Interviewer: The target is the insertion element IS150 protein InsJ-like helix-turn-helix domain-containing protein, from the Bacteroidota/Chlorobiota group. Its sequence, possibly a single domain, is: MPTDPLRRLGRLEEGGFRRLAARLALLRAYARRRDTEGLSDAQAQAAIAEAFDQRTAAVDAWVYDVYESVTARTLRRWAQQFREEGLQGLIDKHGRRSERSYESYFGAGSELRKVALHYLADHPDCTSTELLDELAQHVDDDALPTRRTVQRFLRKMGG

The starting 72-residue minibinder is: MSEKDKKRIADGKNYAEEMAEELGGLSPEQKHVISKIGRFASNMAIERDLTLAELKKEFDSLFELYKPLILQ

Here is the predicted structure of the unmutated complex.
Amino acid sequence: MPTDPLRRLGRLEEGGFRRLAARLALLRAYARRRDTEGLSDAQAQAAIAEAFDQRTAAVDAWVYDVYESVTARTLRRWAQQFREEGLQGLIDKHGRRSERSYESYFGAGSELRKVALHYLADHPDCTSTELLDELAQHVDDDALPTRRTVQRFLRKMGG
Amino acid sequence: MSEKDKKRIADGKNYAEEMAEELGGLSPEQKHVISKIGRFASNMAIERDLTLAELKKEFDSLFELYKPLILQ
Repeated sequence: MPTDPLRRLGRLEEGGFRRLAARLALLRAYARRRDTEGLSDAQAQAAIAEAFDQRTAAVDAWVYDVYESVTARTLRRWAQQFREEGLQGLIDKHGRRSERSYESYFGAGSELRKVALHYLADHPDCTSTELLDELAQHVDDDALPTRRTVQRFLRKMGG
Repeated sequence: MSEKDKKRIADGKNYAEEMAEELGGLSPEQKHVISKIGRFASNMAIERDLTLAELKKEFDSLFELYKPLILQ
């Protein structure tokens, strides 16, 4: 990855750090069960989802504080994202960005705009992925714009 | 903030520093992530009224999850 994933982990807000850790714990739990019982990925994911709903999954107690339930489909999605993108694929991008406009992220006076402009001054040819990675180091996942919103910012700034 | 909670914050910080010292040769980024694990353990101890031993167990559990990334 072009951005240091360790640096990104270090910049997560407490809630994001906690959610990421819970997702890792659940992925490890299904992989252990898959290997121990000789199951397919799908079988193990379903087994862990059911066990988690029954509070019998082999995860630490704090994981149940983060998620009330998890589905097999969610575990499959997280497993795929982790295979494709590593740790970055597990950082929560869910929900919050679909409800925000460009102006809420990059309107005049916004702190996120100030961060983006500072980075762009030092990296005038950065990609939307590179800028998004930098922004993720300064705000929680629930305040992070989508890649398309970042692309729009770059086009407006002269791209 | 109570004196008990101040101690838990210090306990997580101190244990994270001990881990970083034991490992040796860590970058600033590696040390920072380990310190976040310490804060996580302290917050769990505050929320769930954990003993020092239980705080360390939570730290170790989370450290094992992130260890491949931290020490690669």

Where do they meet?

Designer: Binder helices 2 and 3 cover a mostly helical site. The target offers hydrophobic side chains, including Leu6, Phe17, Leu24 and Trp62, among charged ones such as Arg18, Arg28 and Asp60. All structures and outcomes here are computed, not measured.

Interviewer: Each step edits the incumbent, the best binder so far. Would Leu65Trp bind better or worse than the start?

Designer: Worse, by prediction, so leucine stays. From helix 3, it lies against target Leu24, Ala25 and Arg28. Tryptophan loses the Ala25 contact, suggesting that its large ring fits this surface poorly.

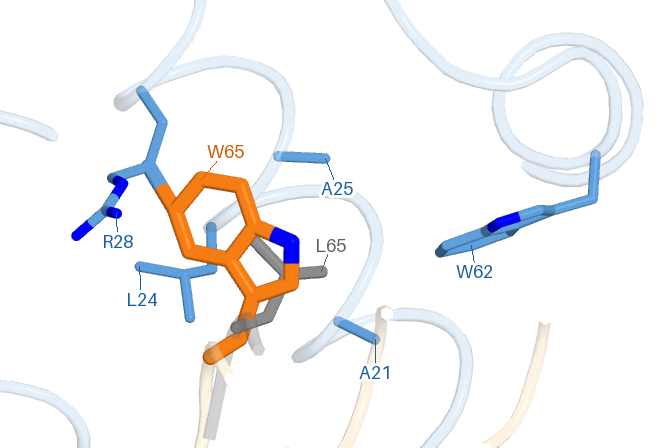
Leu65Trp near target Leu24, Ala25 and Arg28, with the old side chain gray, the new one orange and target residues blue. Only one of the repeated predictions is pictured each time, with dashes for its possible hydrogen bonds; the text goes by what most predictions agree on, which may be fewer bonds.

Interviewer: Does Glu58Asn strengthen or weaken the complex?

Designer: It is predicted to strengthen it greatly, and joins the incumbent. This helix 3 glutamate sits near target Asp60, whereas neutral asparagine rests against target Trp62, which binder Leu62 and Leu65 now also touch. Relieving charge repulsion probably lets the helix settle.

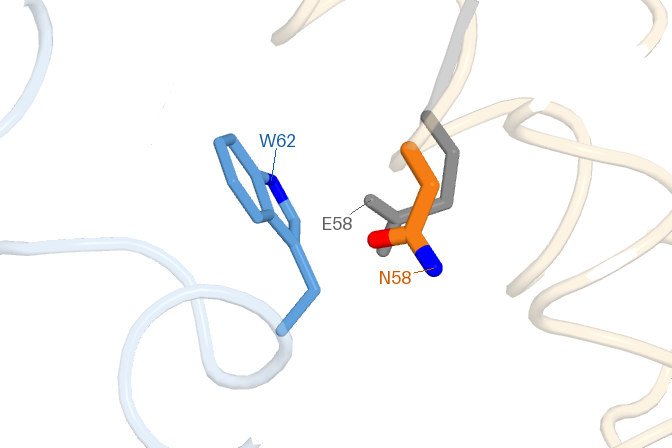
Glu58Asn beside target Trp62.

Interviewer: Would Glu29Arg make any difference to binding?

Designer: Essentially none is predicted, so glutamate stays. Both side chains touch target Leu6 from helix 2. Arginine adds packing against target Arg7 but brings two positive charges together, and these effects may cancel.

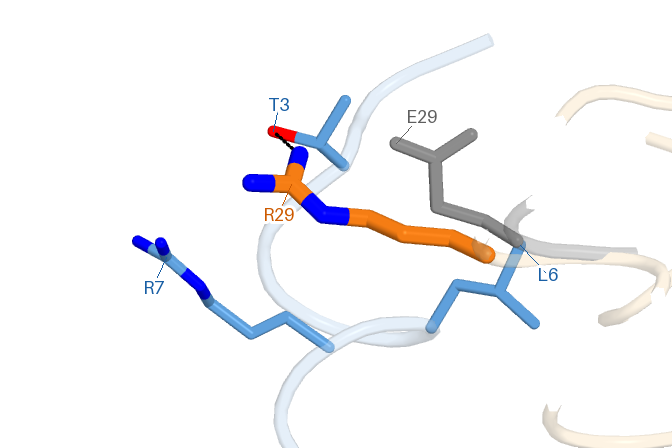
Glu29Arg with target Thr3, Leu6 and Arg7.

Interviewer: Would Glu64Arg bind better or worse than the incumbent?

Designer: Neither, as modelled, and it is set aside. Either residue at this helix 3 position only grazes target Arg28, which may be why reversing the charge matters little.

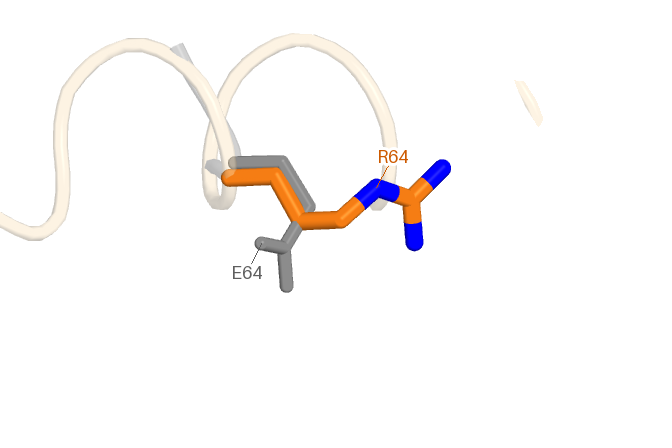
Glu64Arg, with no target residue near enough to draw.

Interviewer: Does Lys57Ser strengthen or weaken the complex?

Designer: It does neither in the prediction, so lysine remains. Lysine just brushes target Asp60 from helix 3, and serine makes no lasting contact. Binder Asn58 also loses its packing against target Trp62, apparently without cost.

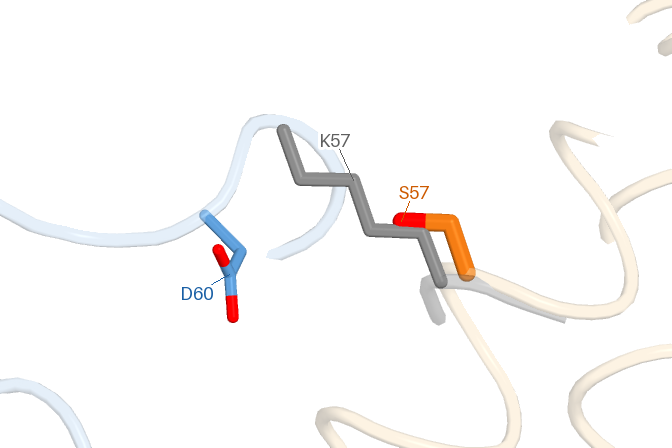
Lys57Ser near target Asp60.

Interviewer: Would Leu65Tyr bind any differently?

Designer: Yes, more weakly by prediction, so leucine is retained. Tyrosine keeps target Ala25 and Trp62 and reaches Arg28, but gives up Ala21 and Leu24. Binder Tyr66 loses target Leu24 too. As with tryptophan, an aromatic ring seems too bulky to nestle against this helix.

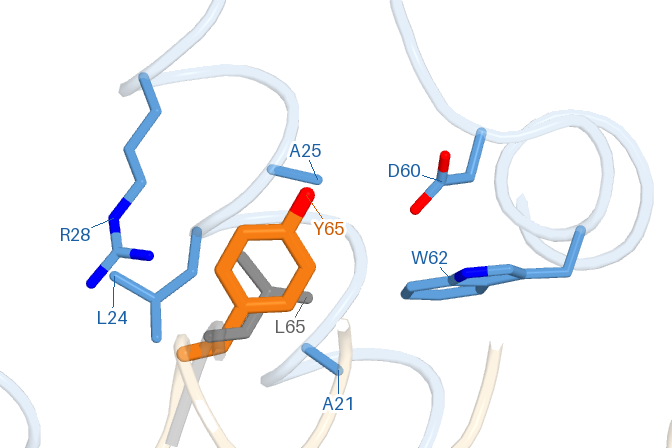
Leu65Tyr among target Ala21, Leu24, Ala25, Arg28 and Trp62.

Interviewer: Would the Leu69Trp variant bind better or worse?

Designer: Better, as computed, and it becomes the incumbent. Near the end of helix 3, leucine touches target Leu9 and Leu87. Tryptophan keeps Leu87 and trades Leu9 for target Pro5, Leu24 and Phe82. Its broad ring plausibly covers a hydrophobic patch that leucine leaves partly bare. Binder Lys36 also gains a hydrogen bond to the backbone of target Leu9.

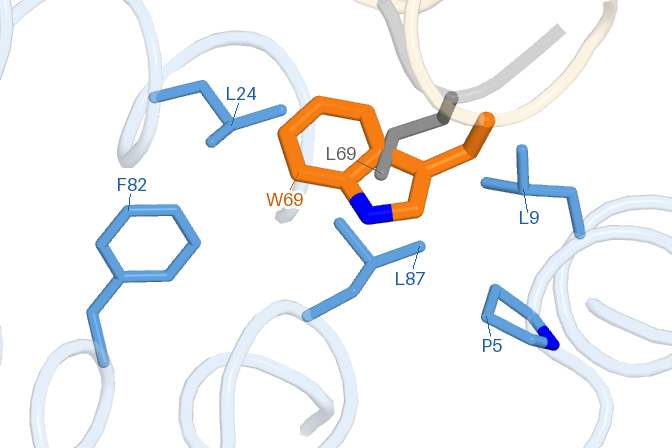
Leu69Trp with target Pro5, Leu9, Leu24, Phe82 and Leu87.

Interviewer: What does Arg39Pro do to the complex?

Designer: It is predicted to weaken it severely, and is dropped. Arginine hardly reaches target Glu14, yet the proline variant cannot be placed reliably on the target. Proline lacks the backbone hydrogen that a helix needs, so it probably disrupts helix 2.

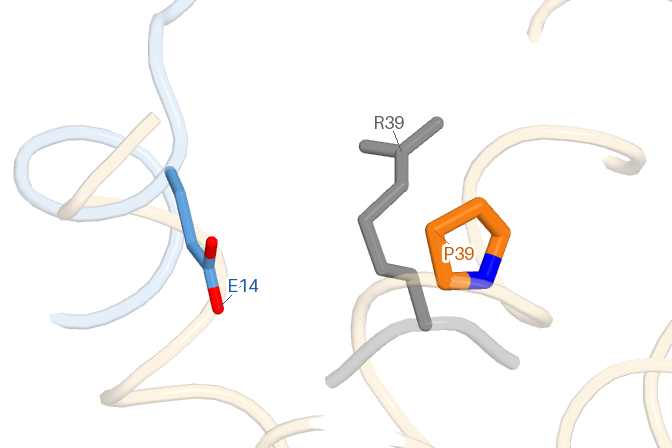
Arg39Pro, overlaid on the incumbent's pose, near target Glu14.

Interviewer: Would Asn58Asp change binding?

Designer: Yes, predicted binding is far weaker, so asparagine stays. Aspartate still touches target Trp62 but puts a negative charge against target Asp60, and binder Lys36 loses hydrogen bonds to the target backbone. Because aspartate and asparagine are nearly the same shape, charge is the likely cause, as with the original glutamate.

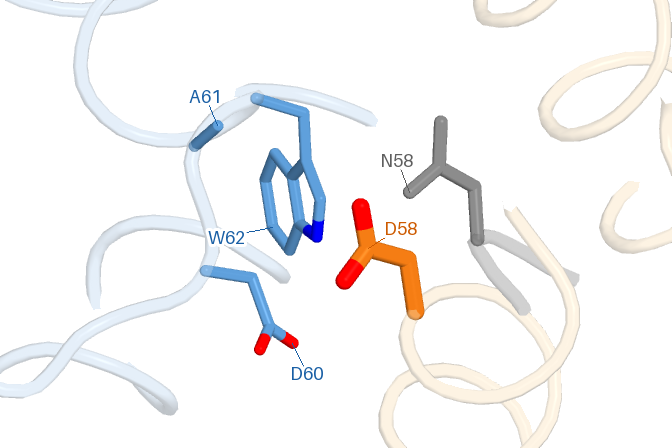
Asn58Asp beside target Asp60, Ala61 and Trp62.

Interviewer: On the present incumbent, would Glu29Arg bind better or worse?

Designer: About the same, by prediction, and it is not kept. Glutamate now lies near target Asp4, and arginine turns that like-charge pairing into a salt bridge. It also approaches target Arg7, however, so either charge has an unfavorable neighbor.

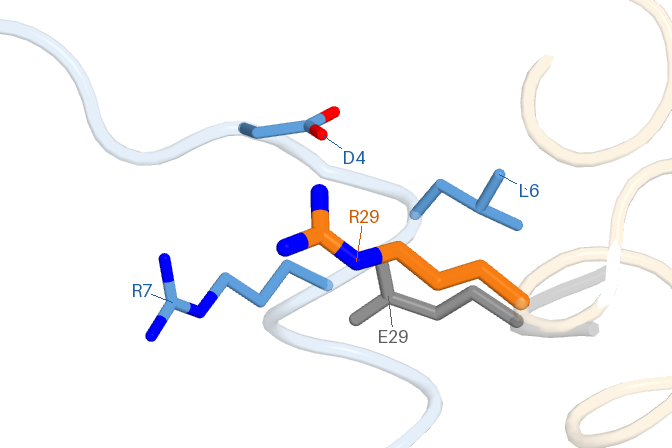
Glu29Arg with target Asp4, Leu6 and Arg7.

Interviewer: Does Glu47Tyr strengthen or weaken the complex?

Designer: Neither, as modelled, so the incumbent stands. This helix 2 position exchanges a salt bridge with target Arg18 for a glancing contact with target Asp65. The bridge may be dispensable, or a new backbone hydrogen bond between binder Glu64 and target Arg28 may compensate.

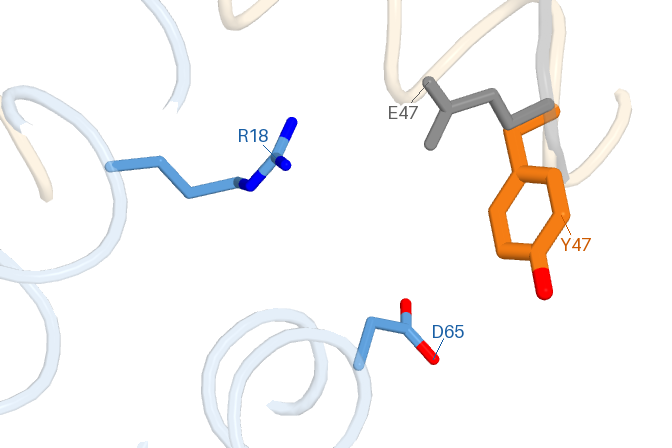
Glu47Tyr near target Arg18 and Asp65.

Interviewer: Would Phe40Leu bind any differently?

Designer: Yes, more strongly in the prediction, and the edit is carried forward. From helix 2, phenylalanine leans on target Arg18 and Trp62. Leucine keeps Arg18, leaves Trp62 and picks up target Glu14 and Phe17. The smaller, branched side chain seems to sit better along that target helix, even though binder Leu62 loses contact with target Phe17 and Ala21.

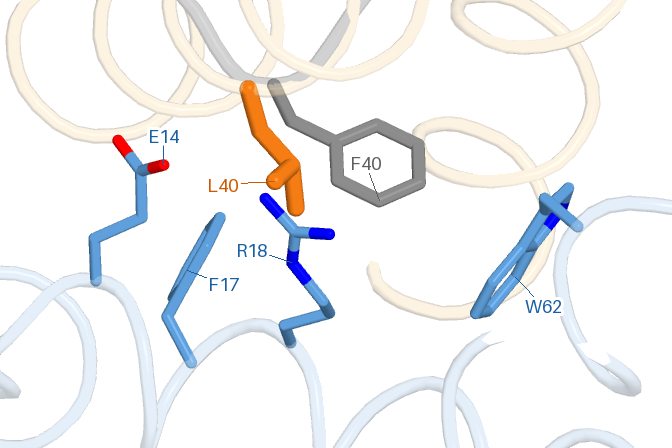
Phe40Leu among target Glu14, Phe17, Arg18 and Trp62.

Interviewer: Would Glu64Asp bind better or worse?

Designer: Predicted binding is about the same, so glutamate stays. Both form a backbone hydrogen bond with target Arg28, which appears insensitive to the shorter side chain.

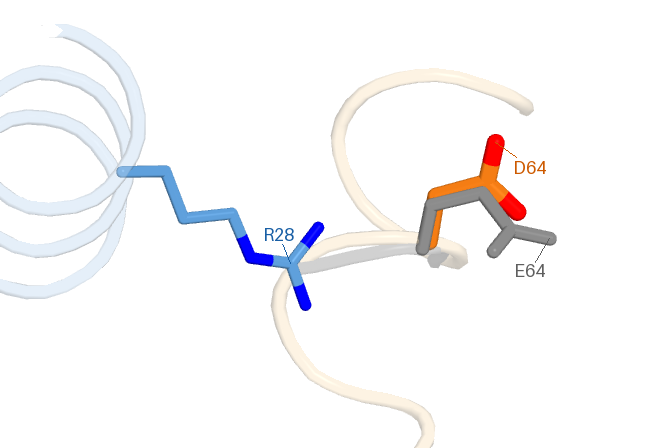
Glu64Asp beside target Arg28.

Interviewer: Does Leu62Pro strengthen or weaken the complex?

Designer: It weakens the modelled complex drastically, and is discarded. Leucine contacts target Trp62, while with proline no dependable bound arrangement emerges. Distortion of helix 3, beyond the loss of that contact, is the likely reason.

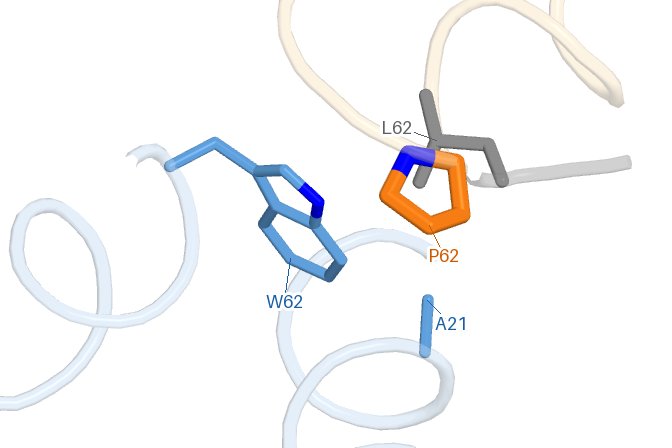
Leu62Pro, overlaid on the incumbent's pose, with target Ala21 and Trp62.

Interviewer: Would Leu65Val alter binding?

Designer: Not appreciably, by prediction, and leucine remains. Valine holds on to target Ala21 and Leu24 and the backbone hydrogen bond with Arg28, while shedding packing on Ala25, Arg28 and Trp62. This position apparently accepts a smaller aliphatic side chain more readily than an aromatic one.

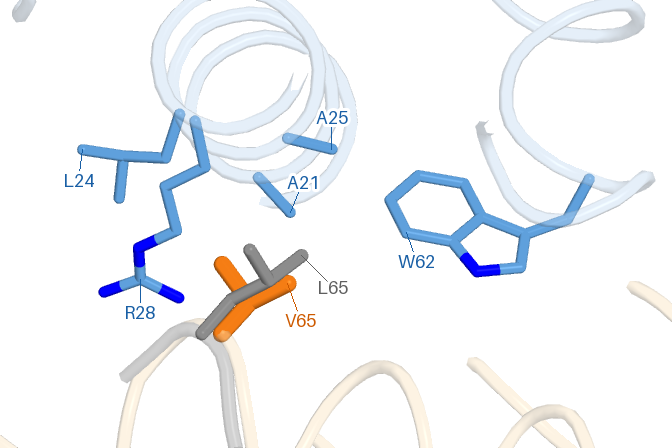
Leu65Val with target Ala21, Leu24, Ala25, Arg28 and Trp62.

Interviewer: Would Tyr66Val bind better or worse?

Designer: Neither, as computed, so tyrosine stays. From helix 3 it touches target Leu9, Phe17, Leu20, Ala21 and Leu24 and hydrogen-bonds to the target backbone. Valine retains only Phe17, and binder Lys36 loses contacts too. The contacts don't explain why so much can go without a penalty.

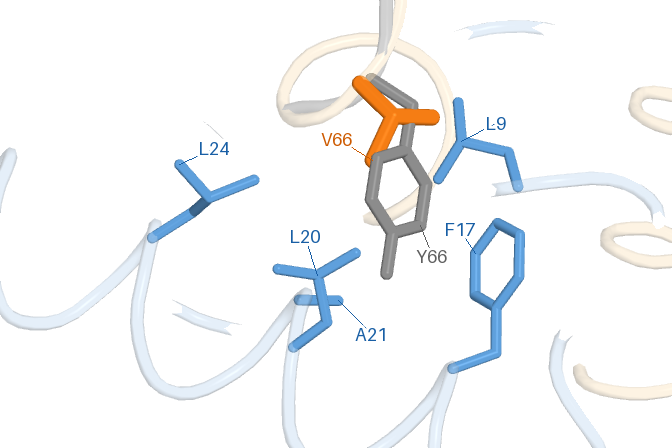
Tyr66Val among target Leu9, Phe17, Leu20, Ala21 and Leu24.

Interviewer: Does Leu62Ile strengthen or weaken the complex?

Designer: It is predicted to do neither, and is not adopted. Both isomers rest against target Trp62, consistent with their similar size and hydrophobicity.

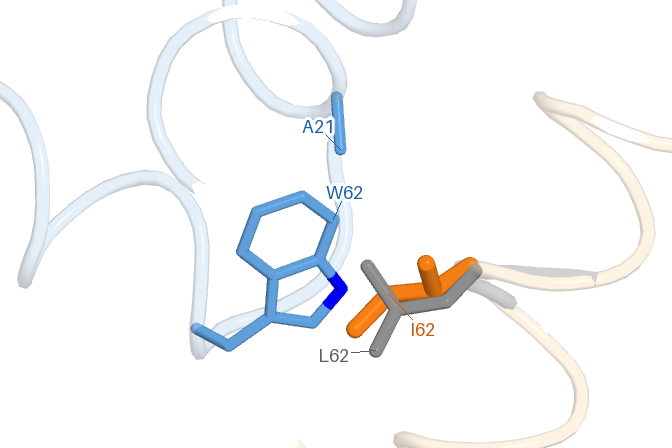
Leu62Ile near target Ala21 and Trp62.

Interviewer: Would Ile37Met bind any differently?

Designer: No real difference is predicted, so isoleucine stays. Either side chain reaches from helix 2 to target Phe17, and flexible methionine seems to supply equivalent packing.

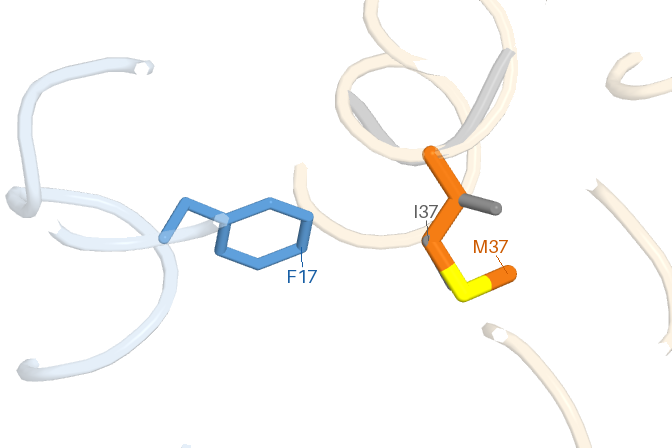
Ile37Met beside target Phe17.

Interviewer: Which design ranks highest overall?

Designer: The one combining Glu58Asn, Leu69Trp and Phe40Leu, which is predicted to bind far better than the start, with a confidently modelled interface. Its sequence is: MSEKDKKRIADGKNYAEEMAEELGGLSPEQKHVISKIGRLASNMAIERDLTLAELKKNFDSLFELYKPWILQ

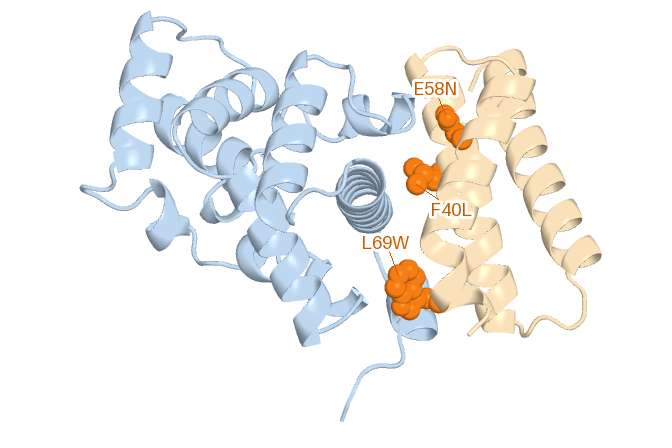
The whole final complex, with the target pale blue, the binder pale orange, and binder Leu40, Asn58 and Trp69 as orange spheres.

Interviewer: What does this target want from a binder?

Designer: The predictions favor neutral asparagine at binder position 58, near target Asp60 and Trp62, and hydrophobic side chains sized to their surroundings. That means tryptophan at 69 against target Pro5, Leu24, Phe82 and Leu87, leucine at 40 against target Phe17, and leucine or valine at 65 against target Ala21 and Leu24. Binder position 62 accepts leucine or isoleucine, and 37 isoleucine or methionine.

Binder Val33 adds hydrophobic packing, His32 and Lys36 hydrogen-bond to the target backbone, and Asn43, Arg48 and Ser61 engage target Glu14, Asp65 and Asp60 respectively, though no step tests them. Binder Tyr66 makes broad contact, yet valine does about as well, and the edits at 29, 47, 57 and 64 change little.

The predictions disfavor a negative charge at 58, aromatic bulk at 65, and proline within either interface helix, even at a position that scarcely meets the target.